The target is an alpha/beta hydrolase from Actinomycetes, possibly a single domain of a larger protein. The site of interest spans a pair of beta strands and the helices and loops around them.

Target sequence: MRAARSQVSRFTRVCAYDRPDVRVTGADVSTPRPQPHTVDLDVNDLDAMLTSLGEQKPYVIVAHSYGGLIATLYARTHPQDVAGLVMVDAVTERMTDVASPGAVKNWDASNAQTSPESREGVRLLDAFDKIEAAAPPRAVPAVVLSADKPWRVDLLPPEAKKGEQVTFDDWLESQQRLSEALGAREHITNTDSGHDIYLYQPRMVVDAIRDVVRASS

The binder is a 126-residue nanobody that starts as: QVQLQESGGGLVAAGGSLRLSCAASGNISSGSDMGWYRQAPGKERELVASIFADDDEEYADSVKGRFTISRDNAKNTVYLAMASLKPEDTAVYYCAATQLWWFHGEDFILIWGIYWGQGTQVTVSS

Here is the predicted structure of the unmutated complex.
Amino acid sequence: MRAARSQVSRFTRVCAYDRPDVRVTGADVSTPRPQPHTVDLDVNDLDAMLTSLGEQKPYVIVAHSYGGLIATLYARTHPQDVAGLVMVDAVTERMTDVASPGAVKNWDASNAQTSPESREGVRLLDAFDKIEAAAPPRAVPAVVLSADKPWRVDLLPPEAKKGEQVTFDDWLESQQRLSEALGAREHITNTDSGHDIYLYQPRMVVDAIRDVVRASS
Amino acid sequence: QVQLQESGGGLVAAGGSLRLSCAASGNISSGSDMGWYRQAPGKERELVASIFADDDEEYADSVKGRFTISRDNAKNTVYLAMASLKPEDTAVYYCAATQLWWFHGEDFILIWGIYWGQGTQVTVSS
């Protein structure tokens, strides 16, 4: 219990911080974002940030949700800089192998409408195309964690319910395809968690990070 | 950049004790996770002990009850007290520190960097 509470507090503090103009020693470096946002510009900003810090490569990268597309493209374009990956209910281009083209198109449109400011203007289909055009990634230790509690369809706006839709079953299959594509050491699906797995099961997420760090050493 | 300086290694007889120190300097967050790893000739590097930001501790089974990790956060220094040393404990001991960086908003990326010291030799004679 004590270790779990401490790990949650440390993890949660880091995950909540996203202000771009505040210097934080060794904790958080946010990037100014010109408009429109695209996944390749996000990757360039990540690389510029890591380069400016002068930190020793390679890194273990932990990515949640949309951050999964940034991490995927980064690993393909900077393969020597990545020592390992932890994907926490991450968005993956493998969805295009699973859901109908209409469902993916509607998902892209819905995401563009409802995205937070940090990724305003990002188009999922554009990001998927850029990832597919990049070189295959170098194999690294990876763990995939996936939510096992579906999102609440009844809470979505009416616009997000029209036509063909990406289902939670589609999401779970996309997670399996991501795990296979990464050659993941483990794909944890019994998470007792919704999308923000680190809020439900912070110890599970920290343990996955430590496993990847040890495997990449 | 983070730099790690180990000290306290040496030659000791079986059953003896040593205390290793690792001072961290540079842009390291106070209370970062730190730990000790070791590598014997011809073997893979293995975790010996870790101490986390909340002072929780983790030990390899082979050293439980004999080794104690501790930390002085004011000095960014971690210690490994080694007692009841055995010839099997002979290895180069490395200090490691992790650094955590945040990038991007609520759909986050965390960068988990690991920094290694140069190592200190511990030799336990029969």

Residues are numbered sequentially along each chain, not by an antibody scheme. Every structure and binding outcome here is a computer prediction, not a measurement. A script picks the mutations and applies them to the best design so far.

The first variant is F108M, in the binder's long CDR3 loop. The starting design has no reliable placement on the target, so Phe108 has no known partners. F108M likely makes the nanobody a looser binder. A flexible side chain replaces an aromatic ring, but the placement is still uncertain and no contact explains the drop. The starting design stays.

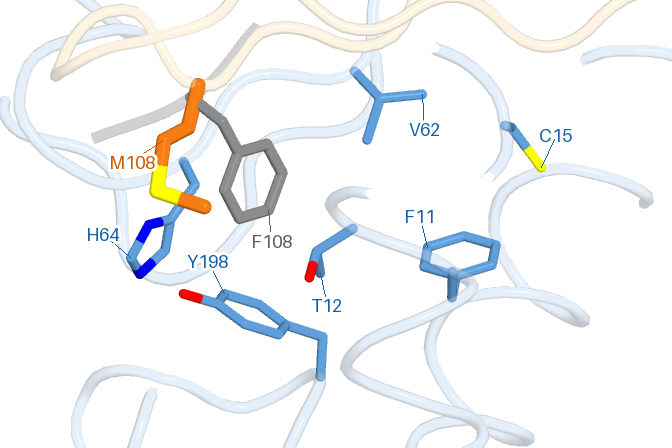
F108M near target Phe11, His64 and Tyr198, with the old side chain in gray, the new one in orange and target residues in blue. In every panel, a dashed line is a polar contact in that particular model; the text counts only contacts that most of the models share.

W101Y+D107P changes two more CDR3 residues whose partners are unknown. The result is likely a poorer binder than the starting design. Tyrosine shrinks an aromatic surface, while proline removes a charge and restricts the backbone. Without a dependable pose, the two effects cannot be separated, and both mutations are dropped.

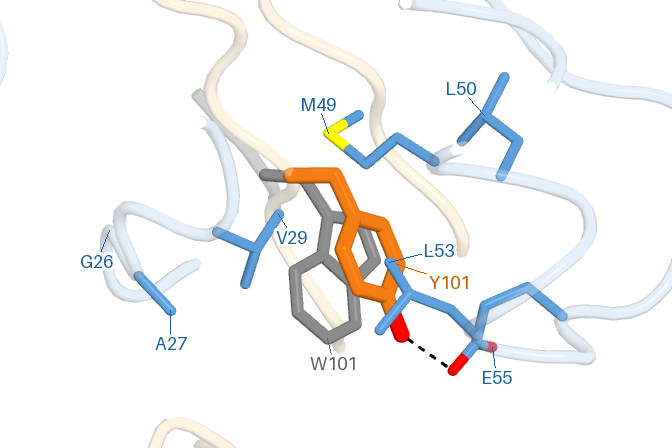
W101Y with target Met49, Leu50, Leu53 and Glu55.

F103W+L110G also lies in CDR3, again with no trustworthy contacts to start from. The prediction: a worse binder. One mutation adds bulk and the other removes a hydrophobic side chain, but the complex remains too poorly defined to blame either. Neither is kept.

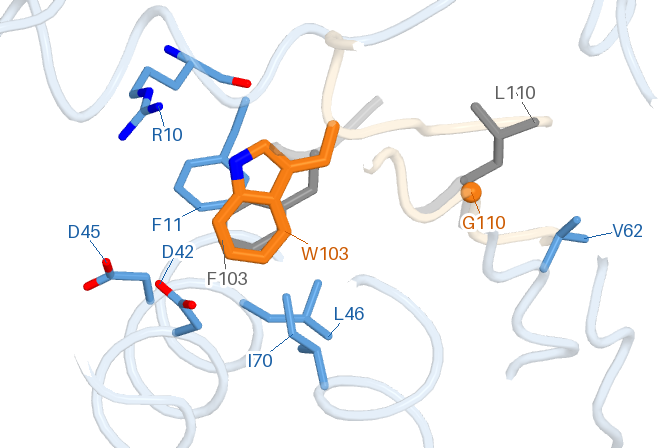
F103W+L110G with target Phe11, Asp45, Leu46, Val62 and Ile70.

W112L replaces a CDR3 tryptophan, likewise without assigned partners, with a smaller aliphatic residue. The predicted binding verdict: improved. The nanobody now takes a definite position, with Leu112 resting against target Val60 and their backbones sharing a hydrogen bond. Leucine may fit beside this hydrophobic strand more easily than tryptophan, letting the main chains pair. This becomes the best design so far.

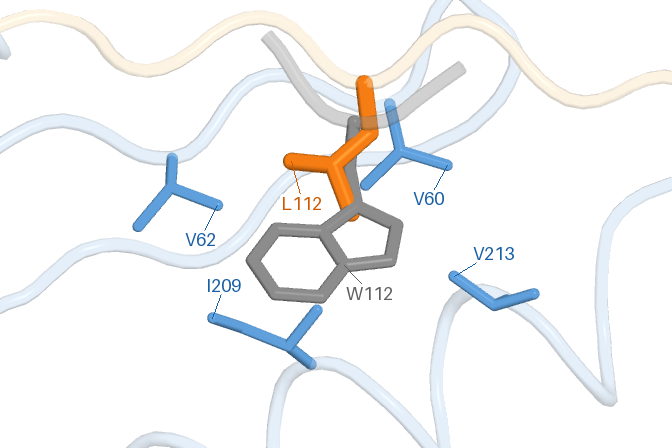
W112L with target Val60, Val62, Ile209 and Val213.

S30N+I114P alters CDR1's Ser30, which has no consistent target contact, and CDR3's Ile114, which lies against target Val60 and Val213. For this variant, we'd expect much weaker binding than for the best design so far. The defined pose disappears. Proline plausibly disrupts the hydrophobic packing or the nearby backbone pairing, though S30N may contribute. Both are discarded.

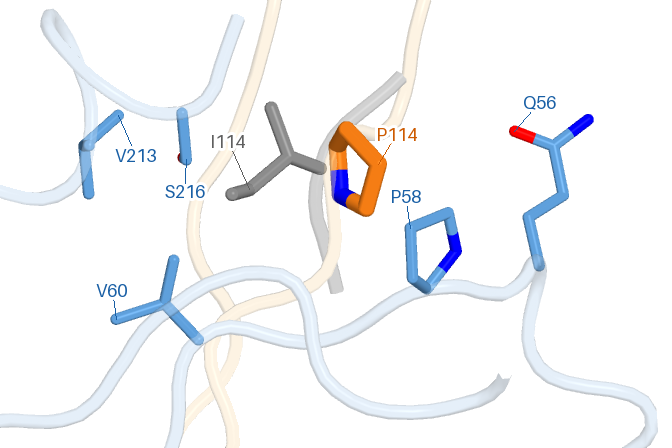
I114P with target Gln56, Val60, Val213 and Ser216.

W101Y now comes alone, in a design where Trp101 contacts target Leu53, Glu55 and Tyr59. Its computed effect on binding is unfavorable, and the nanobody again has no reliable placement. Tyrosine may be too small to cover the patch that tryptophan's two rings span. Trp101 stays.

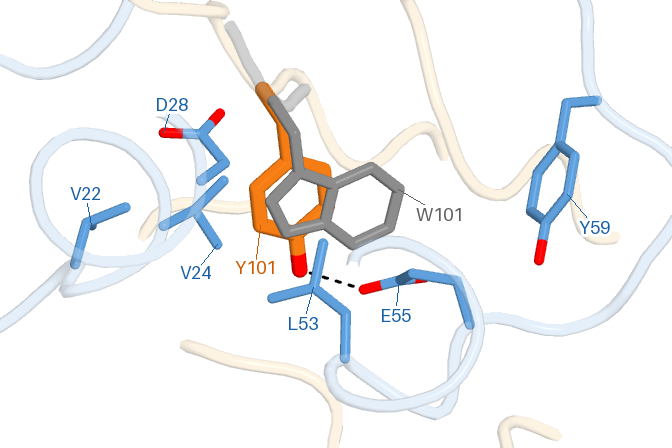
W101Y with target Leu53, Glu55 and Tyr59.

A53F+F108M combines mutations in CDR2 and CDR3. Ala53 has no regular partner, while Phe108 sits against target His64 and Tyr198 and shares a backbone hydrogen bond with His64. The pair likely makes a tighter binder than the best design so far.

Phe53 reaches target Tyr17 and Arg19, and Met108 keeps the backbone bond while meeting target Val8 and Phe11. The pose shifts: binder Asp33, Asp56 and Glu58 form salt bridges with target Arg210, Arg203 and Arg214, respectively. Meanwhile, binder Glu44 loses its bridges to Arg185 and Arg214, and binder Arg45 loses a hydrogen bond to Arg214. The added aromatic surface and rearranged charge pairs may explain the gain. F108M fared poorly alone, but on a different background, so neither mutation can take sole credit. Both carry forward.

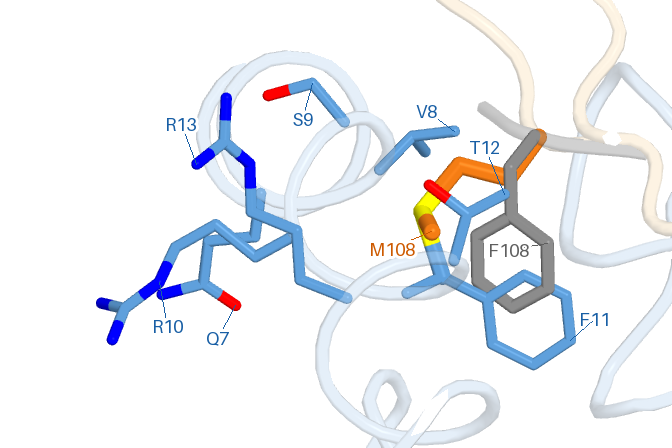
F108M with target Val8, Phe11 and their neighbors.

M108F+L112P restores one phenylalanine and introduces a proline. Beforehand, Met108 touches target Val8 and Phe11, and Leu112 touches Val60 and Ile209 while pairing with Val60's backbone. This is likely a far poorer binder than the best design so far. In a shifted pose, Phe108 returns to target His64 and Tyr198. Pro112 contacts Val60 and Val62, but its backbone hydrogen bond is gone. Proline has no amide hydrogen to donate, making broken strand pairing a plausible cause, although the reversion may also cost something. Neither is kept.

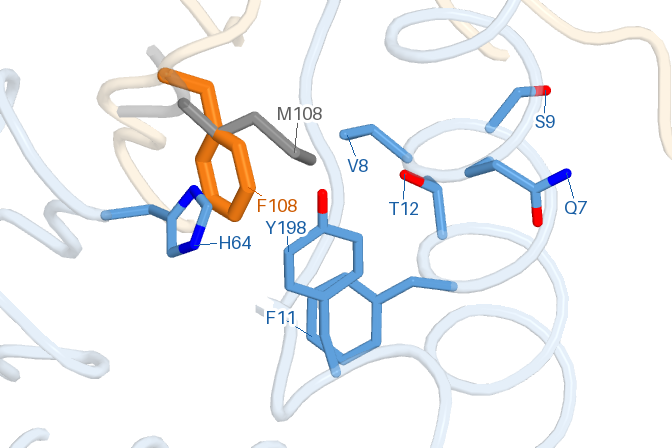
M108F with target Val8, Phe11, His64 and Tyr198.

F53Y+Y115D changes Phe53, which rests on target Tyr17 and Arg19, and CDR3's Tyr115, which hydrogen bonds to target Glu55. The prediction: a much worse binder. No dependable pose remains. Aspartate would put a negative charge near Glu55, so repulsion is a reasonable guess, but the added hydroxyl at position 53 is not tested separately. The variant is set aside.

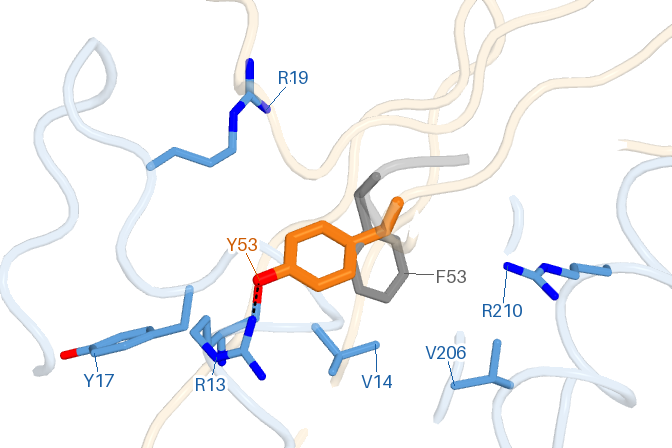
F53Y with target Arg13, Tyr17, Arg19 and Arg210.

N27W puts a large aromatic residue in CDR1, where Asn27 makes no lasting contact. The predicted binding verdict: about steady. Trp27 meets target Asp21, and binder Met108 picks up target Tyr66. An extra contact need not help, and a charged aspartate probably offers tryptophan little hydrophobic surface. Asn27 is retained.

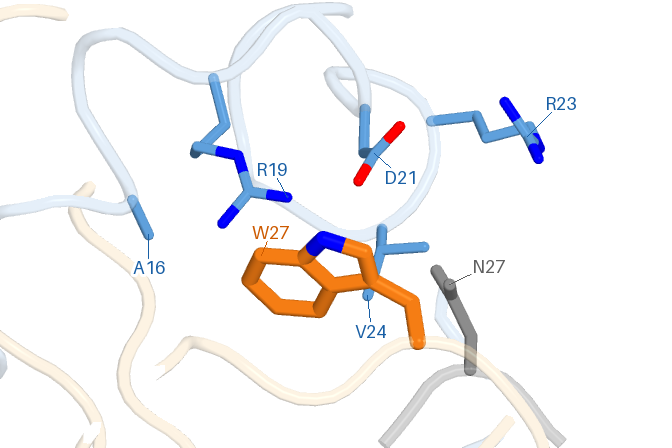
N27W with target Arg19, Asp21 and Arg23.

E58D+G113V shortens CDR2's Glu58, which forms a salt bridge with target Arg214, and adds a side chain at CDR3's Gly113, which only grazes target Tyr59. Here we'd expect far stronger binding than for the best design so far.

Asp58 keeps the salt bridge, and Val113 nestles against target Glu55 and Tyr59. As the pose shifts, binder Ser29 gains target Arg13 and Phe53 gains Phe11 and Thr12, while binder Phe103 leaves Asp45 and Leu46. Valine favors an extended backbone and may fill space that glycine leaves empty, though the shorter acid could also help reposition the nanobody. Both mutations carry forward.

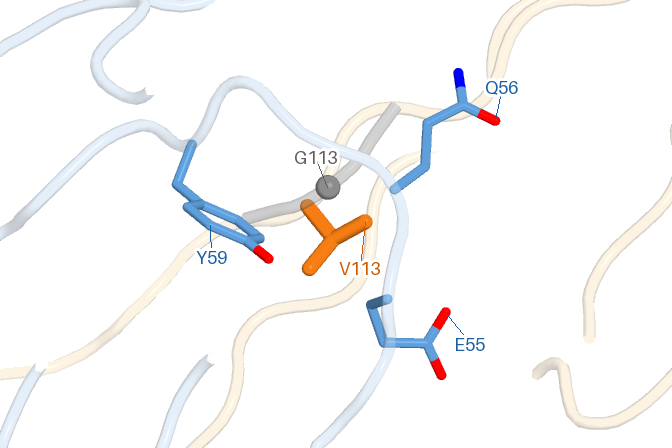
G113V with target Glu55, Gln56 and Tyr59.

G105S+I114F enlarges two CDR3 residues. Gly105 brushes target Ser30, and Ile114 now only skims target Gln56, Val60, Val213 and Ser216. The computed effect on binding is strongly unfavorable. Ser105 finds no stable partner, and Phe114 leans on Val213. The pose moves, costing binder Leu100 its backbone bond to target Cys15 and binder Thr98 its contact with Val213. The loop may need glycine's flexibility, or phenylalanine may crowd its neighbors. Both mutations are dropped.

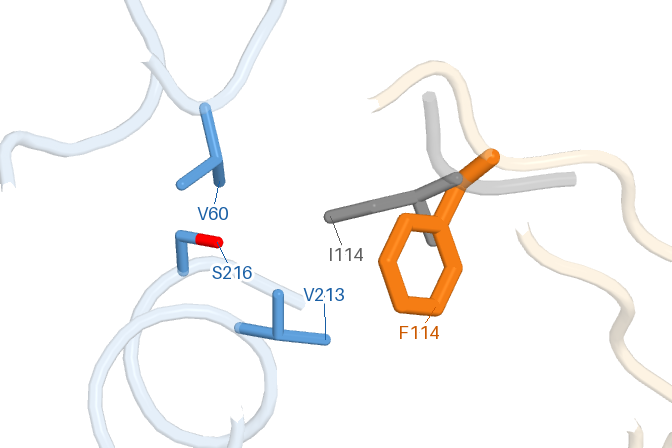
I114F with target Val60, Val213 and Ser216.

D107P on its own replaces a residue whose backbone hydrogen bonds to that of target Met1. It likely makes a far looser binder than the best design so far. Pro107 contacts target Tyr198, and binder Ile109 gains target Ala63 and Gly67, but the bond to Met1 is lost. As at position 112, proline appears to interfere with a useful main-chain interaction. Asp107 stays.

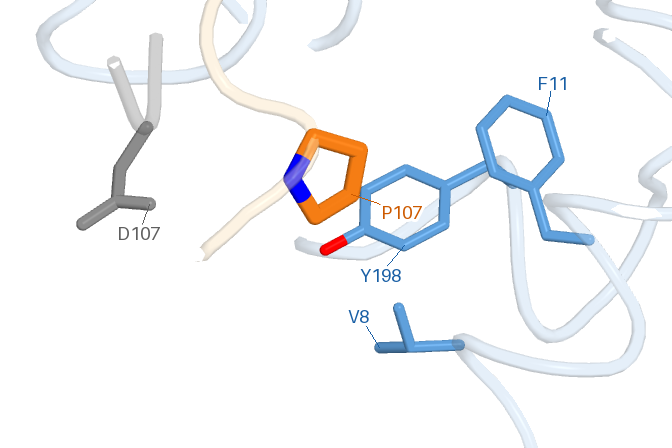
D107P, with the old binder laid onto the new pose, near target Val8, Phe11 and Tyr198.

F52L+G105S changes CDR2's Phe52, which lies against target Arg210, and Gly105, with its glancing contact to target Ser30. This is likely a much poorer binder than the best design so far. Leu52 still reaches Arg210, and Ser105 has no consistent partner. The pose shifts, separating binder Ser29 from target Arg13 and binder Phe53 from Phe11 and Thr12. Both variants containing G105S fall sharply, which casts suspicion on it without isolating it. The pair is discarded.

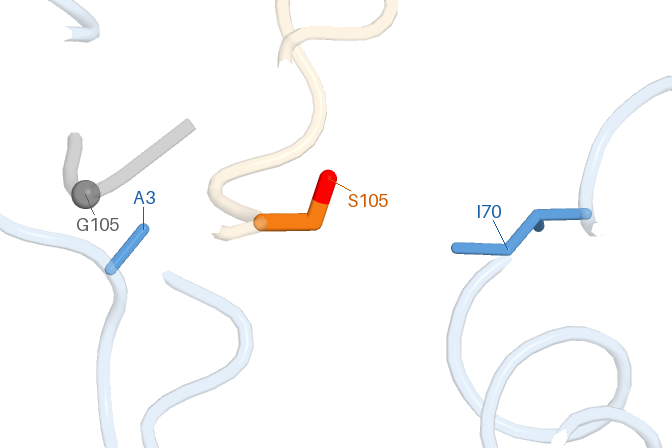
G105S, with the old binder laid onto the new pose, near target Ala3 and Ile70.

The best design overall is A53F+E58D+F108M+W112L+G113V. It has a confidently modelled interface and is predicted to bind far better than the starting nanobody.

Final sequence: QVQLQESGGGLVAAGGSLRLSCAASGNISSGSDMGWYRQAPGKERELVASIFFDDDEDYADSVKGRFTISRDNAKNTVYLAMASLKPEDTAVYYCAATQLWWFHGEDMILILVIYWGQGTQVTVSS

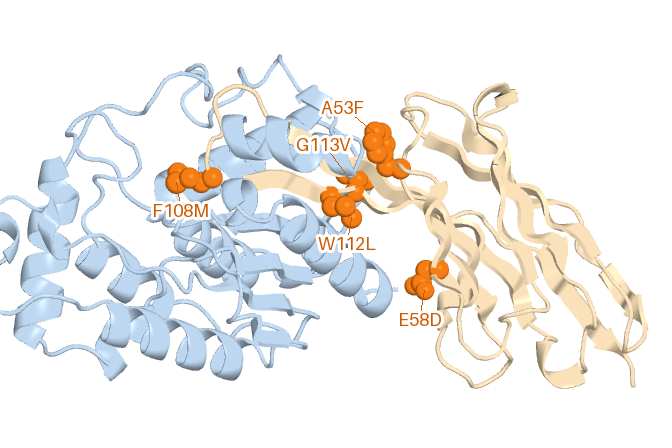
The whole final complex, with the target in pale blue, the binder in pale orange and side chains that differ from the start as orange spheres.

For this target, the predictions favor a CDR3 that pairs with the target's strands through its backbone. Binder Leu100, Trp102 and His104 hydrogen bond along target Cys15 and Tyr17. Binder Met108, Leu110 and Leu112 pair with His64, Val62 and Val60, and Asp107 with Met1.

Around that pairing, the favored side chains are hydrophobic and suitably sized. Single mutations support tryptophan over tyrosine at binder position 101 and leucine over tryptophan at 112. Phe53, Met108 and Val113 belong to the best design too, though each arrives with a second mutation. Binder Phe103, Ile109 and Ile111 cover the helix bearing target Leu46 and Leu50. Among the polar contacts, acids at binder positions 33 and 58 meet target Arg210 and Arg214, and Tyr115 hydrogen bonds to target Glu55.

The predictions argue against proline in this stretch of CDR3, most directly at 107 and probably at 112 and 114. On the less certain evidence of paired mutations, they also favor keeping Gly105 and Phe52, and avoiding a bulky ring at 114 or a negative charge at 115.